# Fitting a nanobody to a helix and strand of ribosomal protein bS6

How do you grip a surface that mixes tiny nonpolar side chains with charged ones? That is the problem at this site on small ribosomal subunit protein bS6 from an Anaerolineae bacterium, where an alanine-rich helix lies beside a strand. Alanines offer little to pack against, while charged groups are costly to pull out of water without a partner.

All structures and outcomes here are predictions from a model, and none has been verified by experiment.

Target sequence: MNEYELVFIIQPNADEARQAAVKERVAAYIAANGGEVTNMRDWGMRRLAYPIRKMSSGFYVITRFRLAPNAVAGLQRELRLNEDVLRGLIVRSDEVAAPAQ

Starting nanobody: EVQLVESGGGQVETGGSLRLSCQASGSTFPIFVMAWFRQRPGKEREFVATIGYSEGTTTYGSSVKGRFTISRDNAKSTVYLQMNSLKPEDTAVYYCYAVARFRSSWGQGTQVTVSS

A model of the two together, with the target as the first chain:
């Protein structure tokens, strides 16, 4: 198991129920592959540096989790195929010393 | 935060059935996912089943699919695991797991022993 951070952007027109559904799918995928979510936090609505699918803003969610490396590509695929997800980026975080808060 | 209490474990013979329960209490923040994991003797913890809160979508580990059923009662914040056609290899400590708004939580575990 390695530790990762996922930042994903939910399209701005998704209501709270659709936002929750995206979070559920992410958490369910991680659990189904033997992983564990350690933190999931909303950063909220933010303006995008450039439009994605004609959207100029999106709802940011930050997730830290443990997962086997061979399951990470599947999570990226889940995010890419979700109509409510504008973008998802997964970075490995257990190689980098945690920054001071 | 969210506290999880499992119940329903015990001893049962091969081919038997058992139903586990896990009640969540504490914080009232929405729970996104509830799941069961198990740890067999001398093995690492492994996934058993998960259920989503809003759509109720279920996923099962390959070794239990067709024999185990996960369900939940959102009003009671409780998840269930119906275990049928039990085998000796199902002997394990079963753990409840929940992902809520800020973090995940684990229960203390309940022992299931399947005798031959």
């Amino acid at each position: 198991m390695n530790e990762y951070e996922l930042v994903f952007i939910i399209q701005p027109n998704a209501d709270e129920a659709r936002q929750a559904a995206v979070k559920e799918r992410v958490a369910a995928y991680i659990a189904a592959n033997g992983g564990e979510v350690t933190n999931m936090r909303d950063w909220g609505m933010r303006r995008l540096a450039y439009p994605i699918r004609k959207m100029s803003s999106g709802f940011y969610v930050i997730t830290r989790f443990r997962l086997a490396p061979n399951a990470v590509a599947g999570l990226q695929r889940e995010l890419r195929l979700n109509e409510d997800v504008l973008r998802g980026l997964i970075v490995r975080s257990d190689e980098v010393a945690a920054p001071a808060q | 935060e969210v506290q999880l209490v499992e119940s329903g474990g015990g001893q049962v013979e091969t081919g038997g059935s058992l139903r586990l329960s896990c009640q969540a209490s504490g914080s009232t923040f929405p729970i996104f996912v509830m799941a069961w994991f198990r740890q067999r003797p001398g093995k690492e913890r492994e996934f058993v089943a998960t259920i989503g809160y809003s759509e109720g979508t279920t996923t099962y580990g390959s070794s239990v699919k067709g024999r185990f059923t996960i369900s939940r009662d959102n009003a009671k914040s409780t998840v269930y695991l119906q275990m049928n056609s039990l085998k000796p290899e199902d002997t394990a400590v079963y753990y409840c797991y929940a992902v809520a708004r800020f973090r995940s939580s684990w229960g203390q575990g309940t022992q299931v022993t399947v005798s031959s």

Initially, the binder's CDR1 and CDR2 loops meet the helix, CDR3 follows the strand, and framework aromatics touch both. Edits always refer to the binder, and numbering runs sequentially along each chain rather than by an antibody scheme.

## Mutant 1: Y53E, S54T, R103K

The predicted effect of Y53E, S54T and R103K together is strongly unfavorable for binding. Both CDR2 positions keep their hydrogen bonds to target Glu24, and residue 103 still only grazes target Thr38, but binder Phe32 loses target Ala20. A new carboxylate near Glu24 may be repelled, though no edit is isolated.

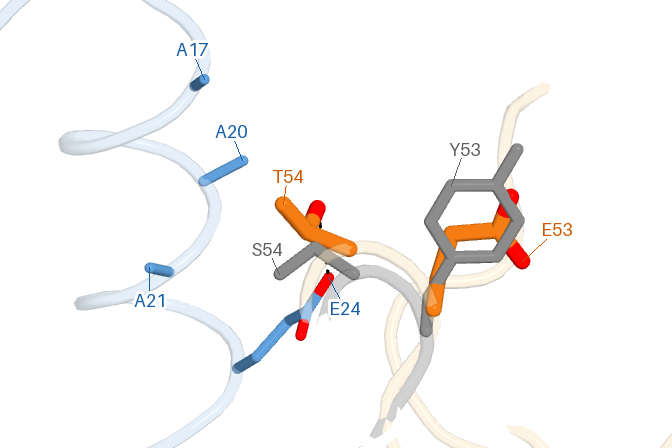
S54T and Y53E near target Ala17, Ala20, Ala21 and Glu24, with old side chains gray, new ones orange and target residues blue. Throughout, dashed lines are the polar contacts of just the one model drawn; the text follows the consensus of the predictions, so the two can differ.

## Mutant 2: F102L

F102L, placed in the starting design, leaves predicted binding about where it was. This CDR3 residue hydrogen-bonds to target Asn39 and Met40 through its backbone, which leucine does too, so the ring seems dispensable. The edit is not kept.

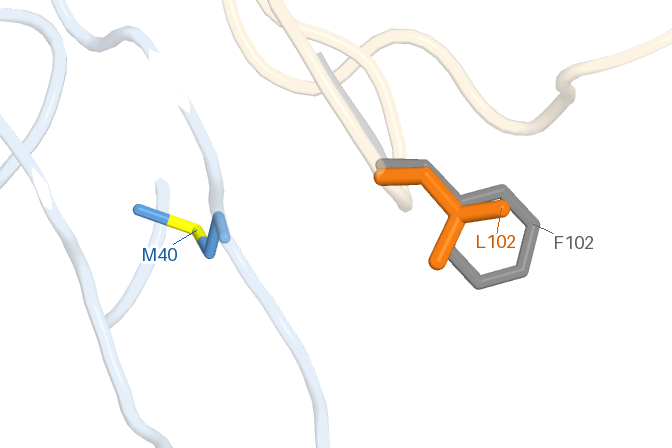
F102L beside target Met40.

## Mutant 3: R103P

The R103P mutant's engagement with the target likely fades sharply. Arginine hardly touches target Thr38, and proline makes no stable contact. Neighboring CDR3 residues gain packing on the strand, but the binder loses contacts with target Ala20, Ala27 and Ala31. Proline's constrained backbone may reshape the loop at the helix's expense.

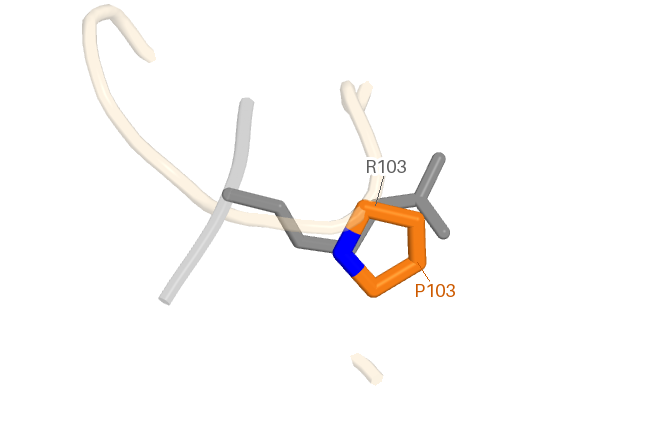
R103P, with the old binder laid onto the new pose and no target residue close enough to draw.

## Mutant 4: F102G

The computed effect of F102G is favorable for binding, and it carries forward. Glycine gives up the hydrogen bond to target Asn39 but keeps the backbone pairing with Met40, while binder Ser104 gains one with target Thr38. Glycine's flexibility plausibly lets CDR3 align better with the strand.

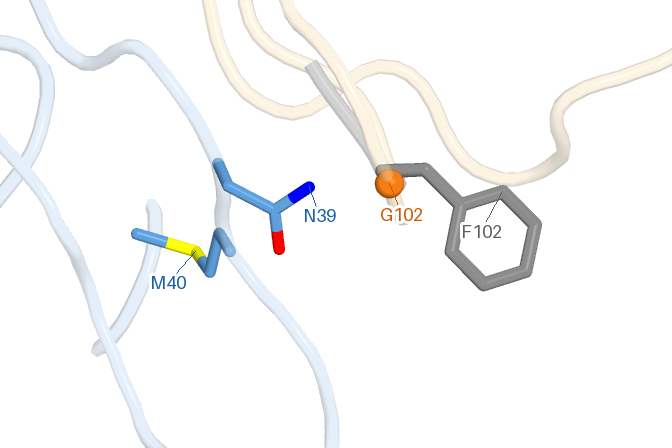
F102G beside target Asn39 and Met40.

## Mutant 5: S104L

S104L, placed in the best design so far, shifts predicted binding far in the wrong direction. Serine hydrogen-bonds to the backbone of target Val37 and Thr38, whereas the leucine mutant cannot be placed reliably. Losing the hydroxyl and adding nonpolar bulk could both disturb this pairing.

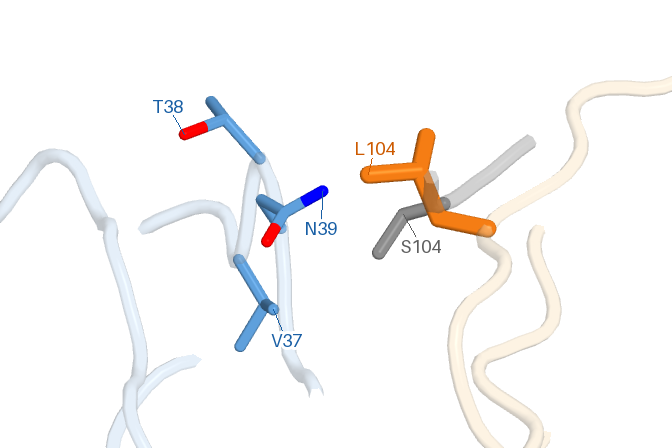
S104L near target Val37, Thr38 and Asn39.

## Mutant 6: S54K

The S54K mutant's engagement likely remains steady, and the edit is not kept. Lysine loses serine's side-chain hydrogen bond to target Glu24, retains the backbone one, and forms no salt bridge. Evidently a nearby opposite charge does not guarantee a gain.

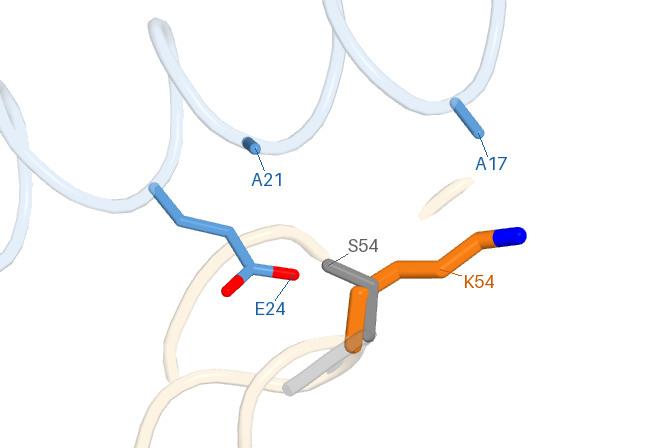
S54K near target Ala17, Ala21 and Glu24.

## Mutant 7: F32Y, V33I, S54F

Together, F32Y, V33I and S54F have a favorable modelled effect on binding, and all three are kept. In CDR1, Tyr32 preserves the ring's packing on target Ala20, Lys23, Glu24 and Met40 and adds a hydrogen bond to Lys23. Binder Ile33 covers target Glu24, Ala27 and Ala28, as valine did.

In CDR2, Phe54 trades the side-chain bond to target Glu24 for contact with Ala20, and neighboring binder Glu55 settles against Glu24. Larger side chains may fill the space above the alanines, but the credit belongs to the set.

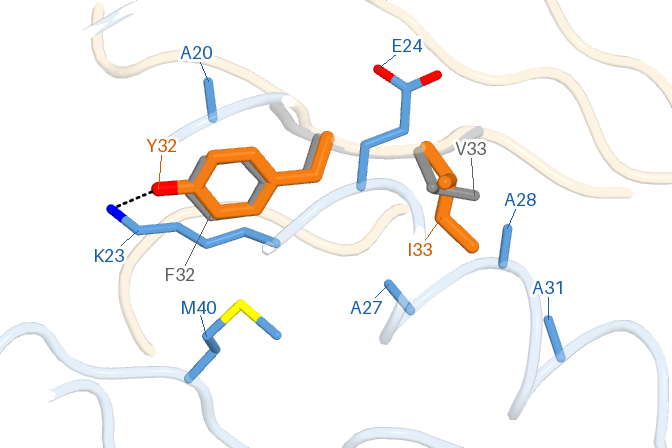
F32Y and V33I against target Ala20, Lys23, Glu24, Ala27, Ala28 and Met40.

## Mutant 8: Y97R

Putting Y97R into the best design so far greatly weakens predicted binding. Tyr97, in CDR3, lies against target Glu36 and hydrogen-bonds to the backbone of Val37. Arginine could in principle pair with that glutamate, but the model finds no dependable pose, so contacts cannot explain the loss.

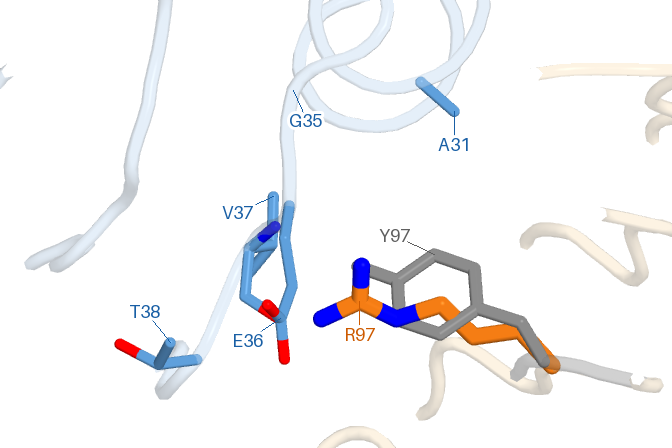
Y97R laid onto the earlier design's pose, near target Ala31, Glu36 and Val37.

## Mutant 9: Y53M

The Y53M mutant's engagement likely intensifies, making it the best design so far. Tyr53 by now only brushes target Glu24, and methionine restores the backbone hydrogen bond there. Binder Arg101 also gains packing on target Asp42. Methionine's side chain shows no target contact, so the benefit may come indirectly, from how the loop sits.

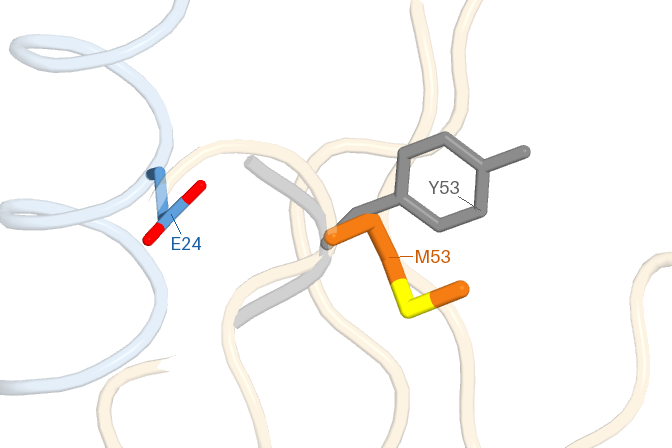
Y53M beside target Glu24.

## Mutant 10: Y32L, M53F, F54V

The expected effect of Y32L, M53F and F54V is neutral for binding, and none is kept. Leucine still touches target Ala20 and Lys23 but loses Glu24, Met40 and the hydrogen bond. Residue 53 keeps its backbone bond, while valine spreads over target Ala20, Ala21 and Glu24. Gains in CDR2 may offset losses in CDR1.

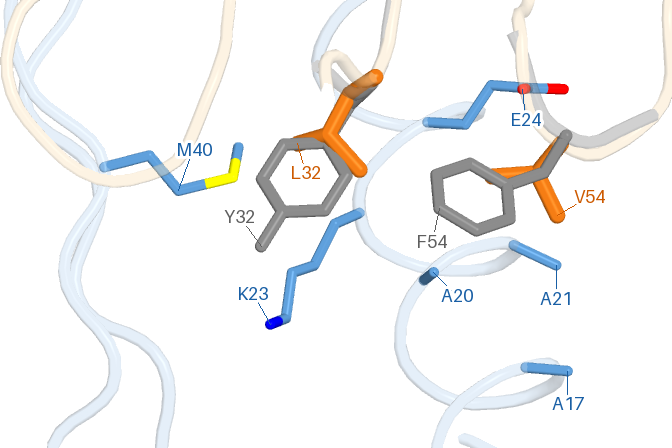
Y32L and F54V near target Ala20, Ala21, Lys23, Glu24 and Met40.

## Mutant 11: Y97F

Y97F, added to the best design so far, leaves computed binding essentially unchanged. Phenylalanine still rests on target Glu36 but cannot hydrogen-bond to Val37, suggesting that the ring matters more than the hydroxyl. Tyrosine stays.

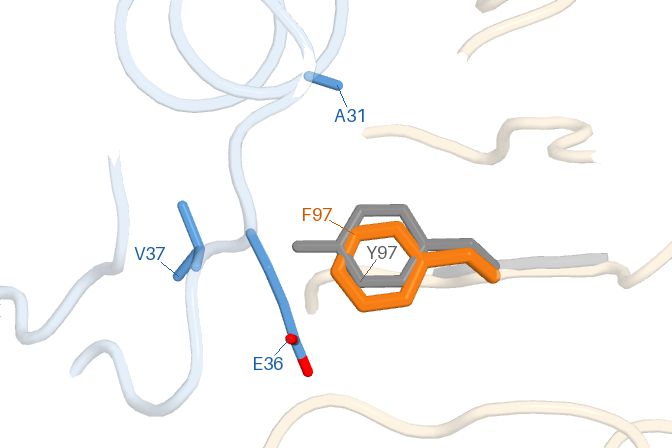
Y97F near target Ala31, Glu36 and Val37.

## Mutant 12: F54H

With F54H, engagement likely holds steady. Packing moves from target Ala20 to Ala17, while the backbone bond to Glu24 persists. One alanine contact seems as good as the other, and phenylalanine stays.

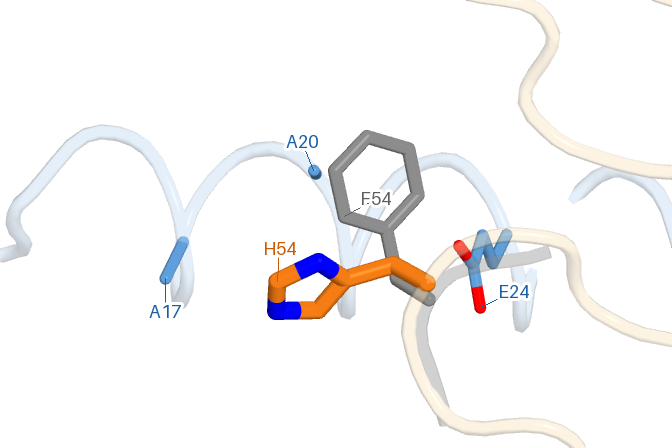
F54H near target Ala17, Ala20 and Glu24.

## Mutant 13: I33V, E55N, Y97K

I33V, E55N and Y97K are together predicted to be very unfavorable for binding. Valine keeps isoleucine's partners. Asparagine relieves binder Glu55's charge repulsion with target Glu24 but forfeits its salt bridge to Arg25 and packing on Ala21. Lysine bonds to the backbone of target Val37 and forms a salt bridge with Glu36, without the ring's packing. The loss echoes Y97R, although the other edits may contribute.

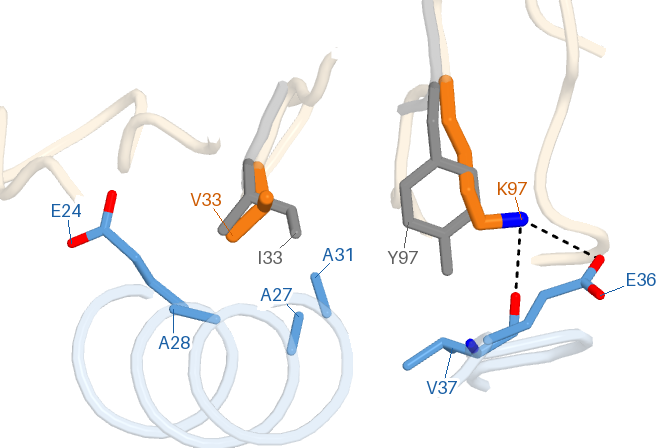
I33V and Y97K near target Glu24, Ala27, Ala28, Glu36 and Val37.

## Mutant 14: Y32E, E55V, T57H

Y32E, E55V and T57H, placed in the best design so far, lower modelled binding steeply. Glutamate only skims the helix where tyrosine packed, valine loses the salt bridge to target Arg25, and residue 57 remains peripheral. CDR3 also loses contacts with target Thr38 and Asp42. Either of the first two edits could plausibly drive the loss.

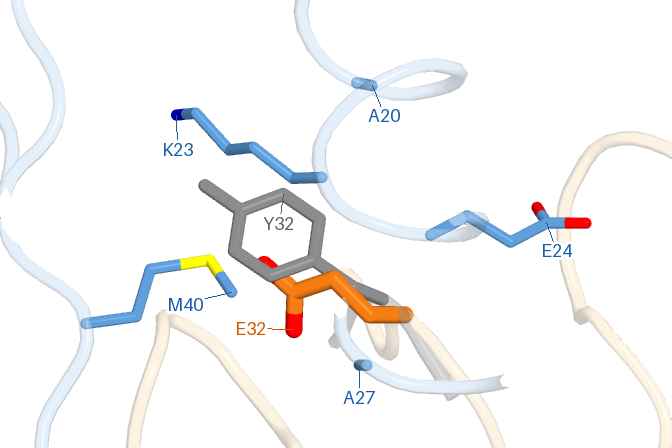
Y32E near target Ala20, Lys23, Glu24, Ala27 and Met40.

## Mutant 15: Y32D

The Y32D mutant's engagement likely drops a long way. Tyrosine's packing and hydrogen bond give way to glancing contacts with target Lys23, Glu24 and Met40, and binder Ser104 loses its pairing with target Thr38. Here position 32 alone is responsible, probably because a short carboxylate covers this patch poorly and sits near the target's Glu24.

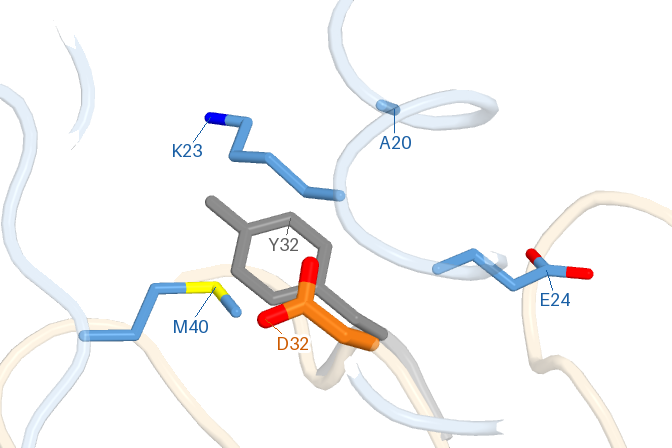
Y32D near target Ala20, Lys23, Glu24 and Met40.

## Mutant 16: F54V

The predicted effect of F54V alone is neutral for binding, so it is not kept. Valine retains the contact with target Ala20 and the backbone bond to Glu24, and adds Ala21. This fits a tolerant position whose constant contribution is its backbone.

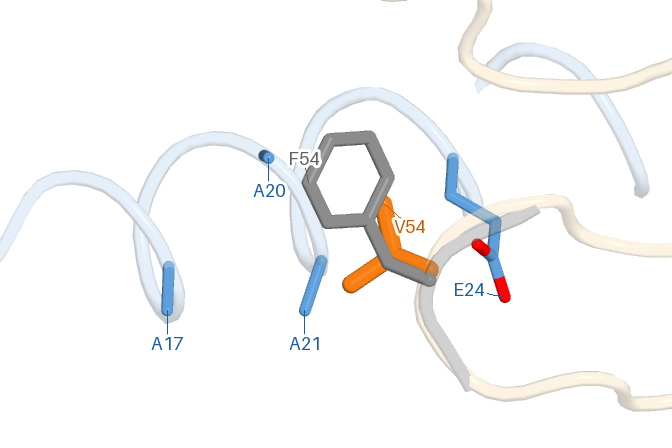
F54V near target Ala17, Ala20, Ala21 and Glu24.

## Mutant 17: M53F, F54S, S104N

M53F, F54S and S104N, introduced into the best design so far, shift expected binding unfavorably. Residue 53 loses its backbone bond to target Glu24, while residue 54 keeps its contacts. Asparagine retains the bond to target Val37 and adds one to Glu36, but loses the backbone pairing with Thr38. The lost backbone bonds may outweigh the gains, though no single edit can be blamed.

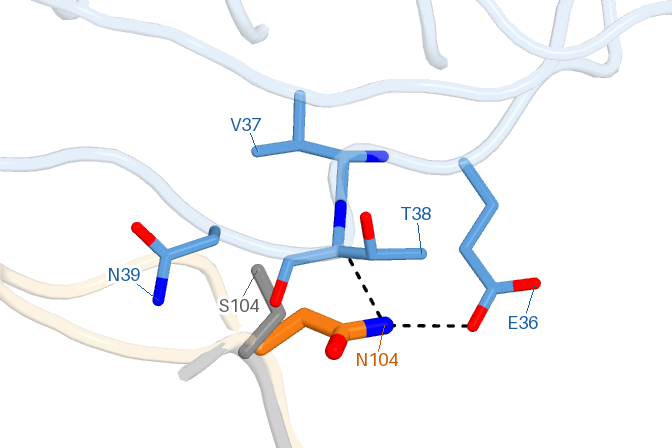
S104N near target Glu36, Val37, Thr38 and Asn39.

## What this target wants from a binder

The best design overall is mutant 9, which carries F32Y, V33I, Y53M, S54F and F102G and is predicted to bind far better than the start.

Final sequence: EVQLVESGGGQVETGGSLRLSCQASGSTFPIYIMAWFRQRPGKEREFVATIGMFEGTTTYGSSVKGRFTISRDNAKSTVYLQMNSLKPEDTAVYYCYAVARGRSSWGQGTQVTVSS

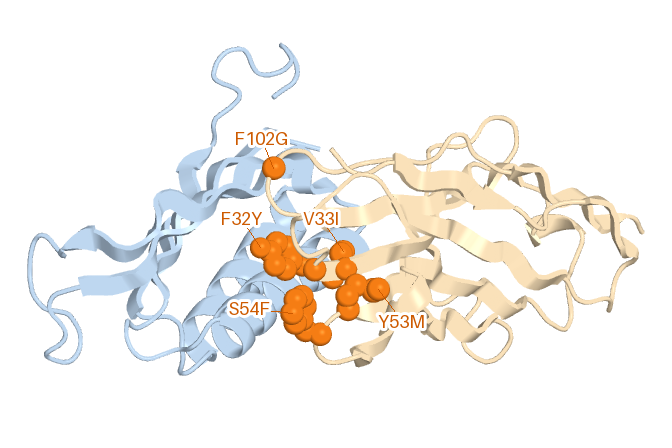
The final complex, with the target pale blue, the binder pale orange and side chains that differ from the start as orange spheres.

On the helix, the predictions favor nonpolar coverage: tyrosine at binder position 32, isoleucine at 33, and framework Phe37 and Phe47 over target Ala31. CDR2 holds target Glu24 through its backbone, with methionine preferred over tyrosine at 53 and considerable freedom at 54. Binder Glu55 pairs with target Arg25, although it is never tested alone.

Along the strand, they favor an aromatic ring at binder position 97, against target Glu36, plus glycine at 102 and serine at 104 for backbone pairing with target Met40 and Thr38. They argue against an acid at 32, proline at 103, leucine at 104, and trading the ring at 97 for a positive charge.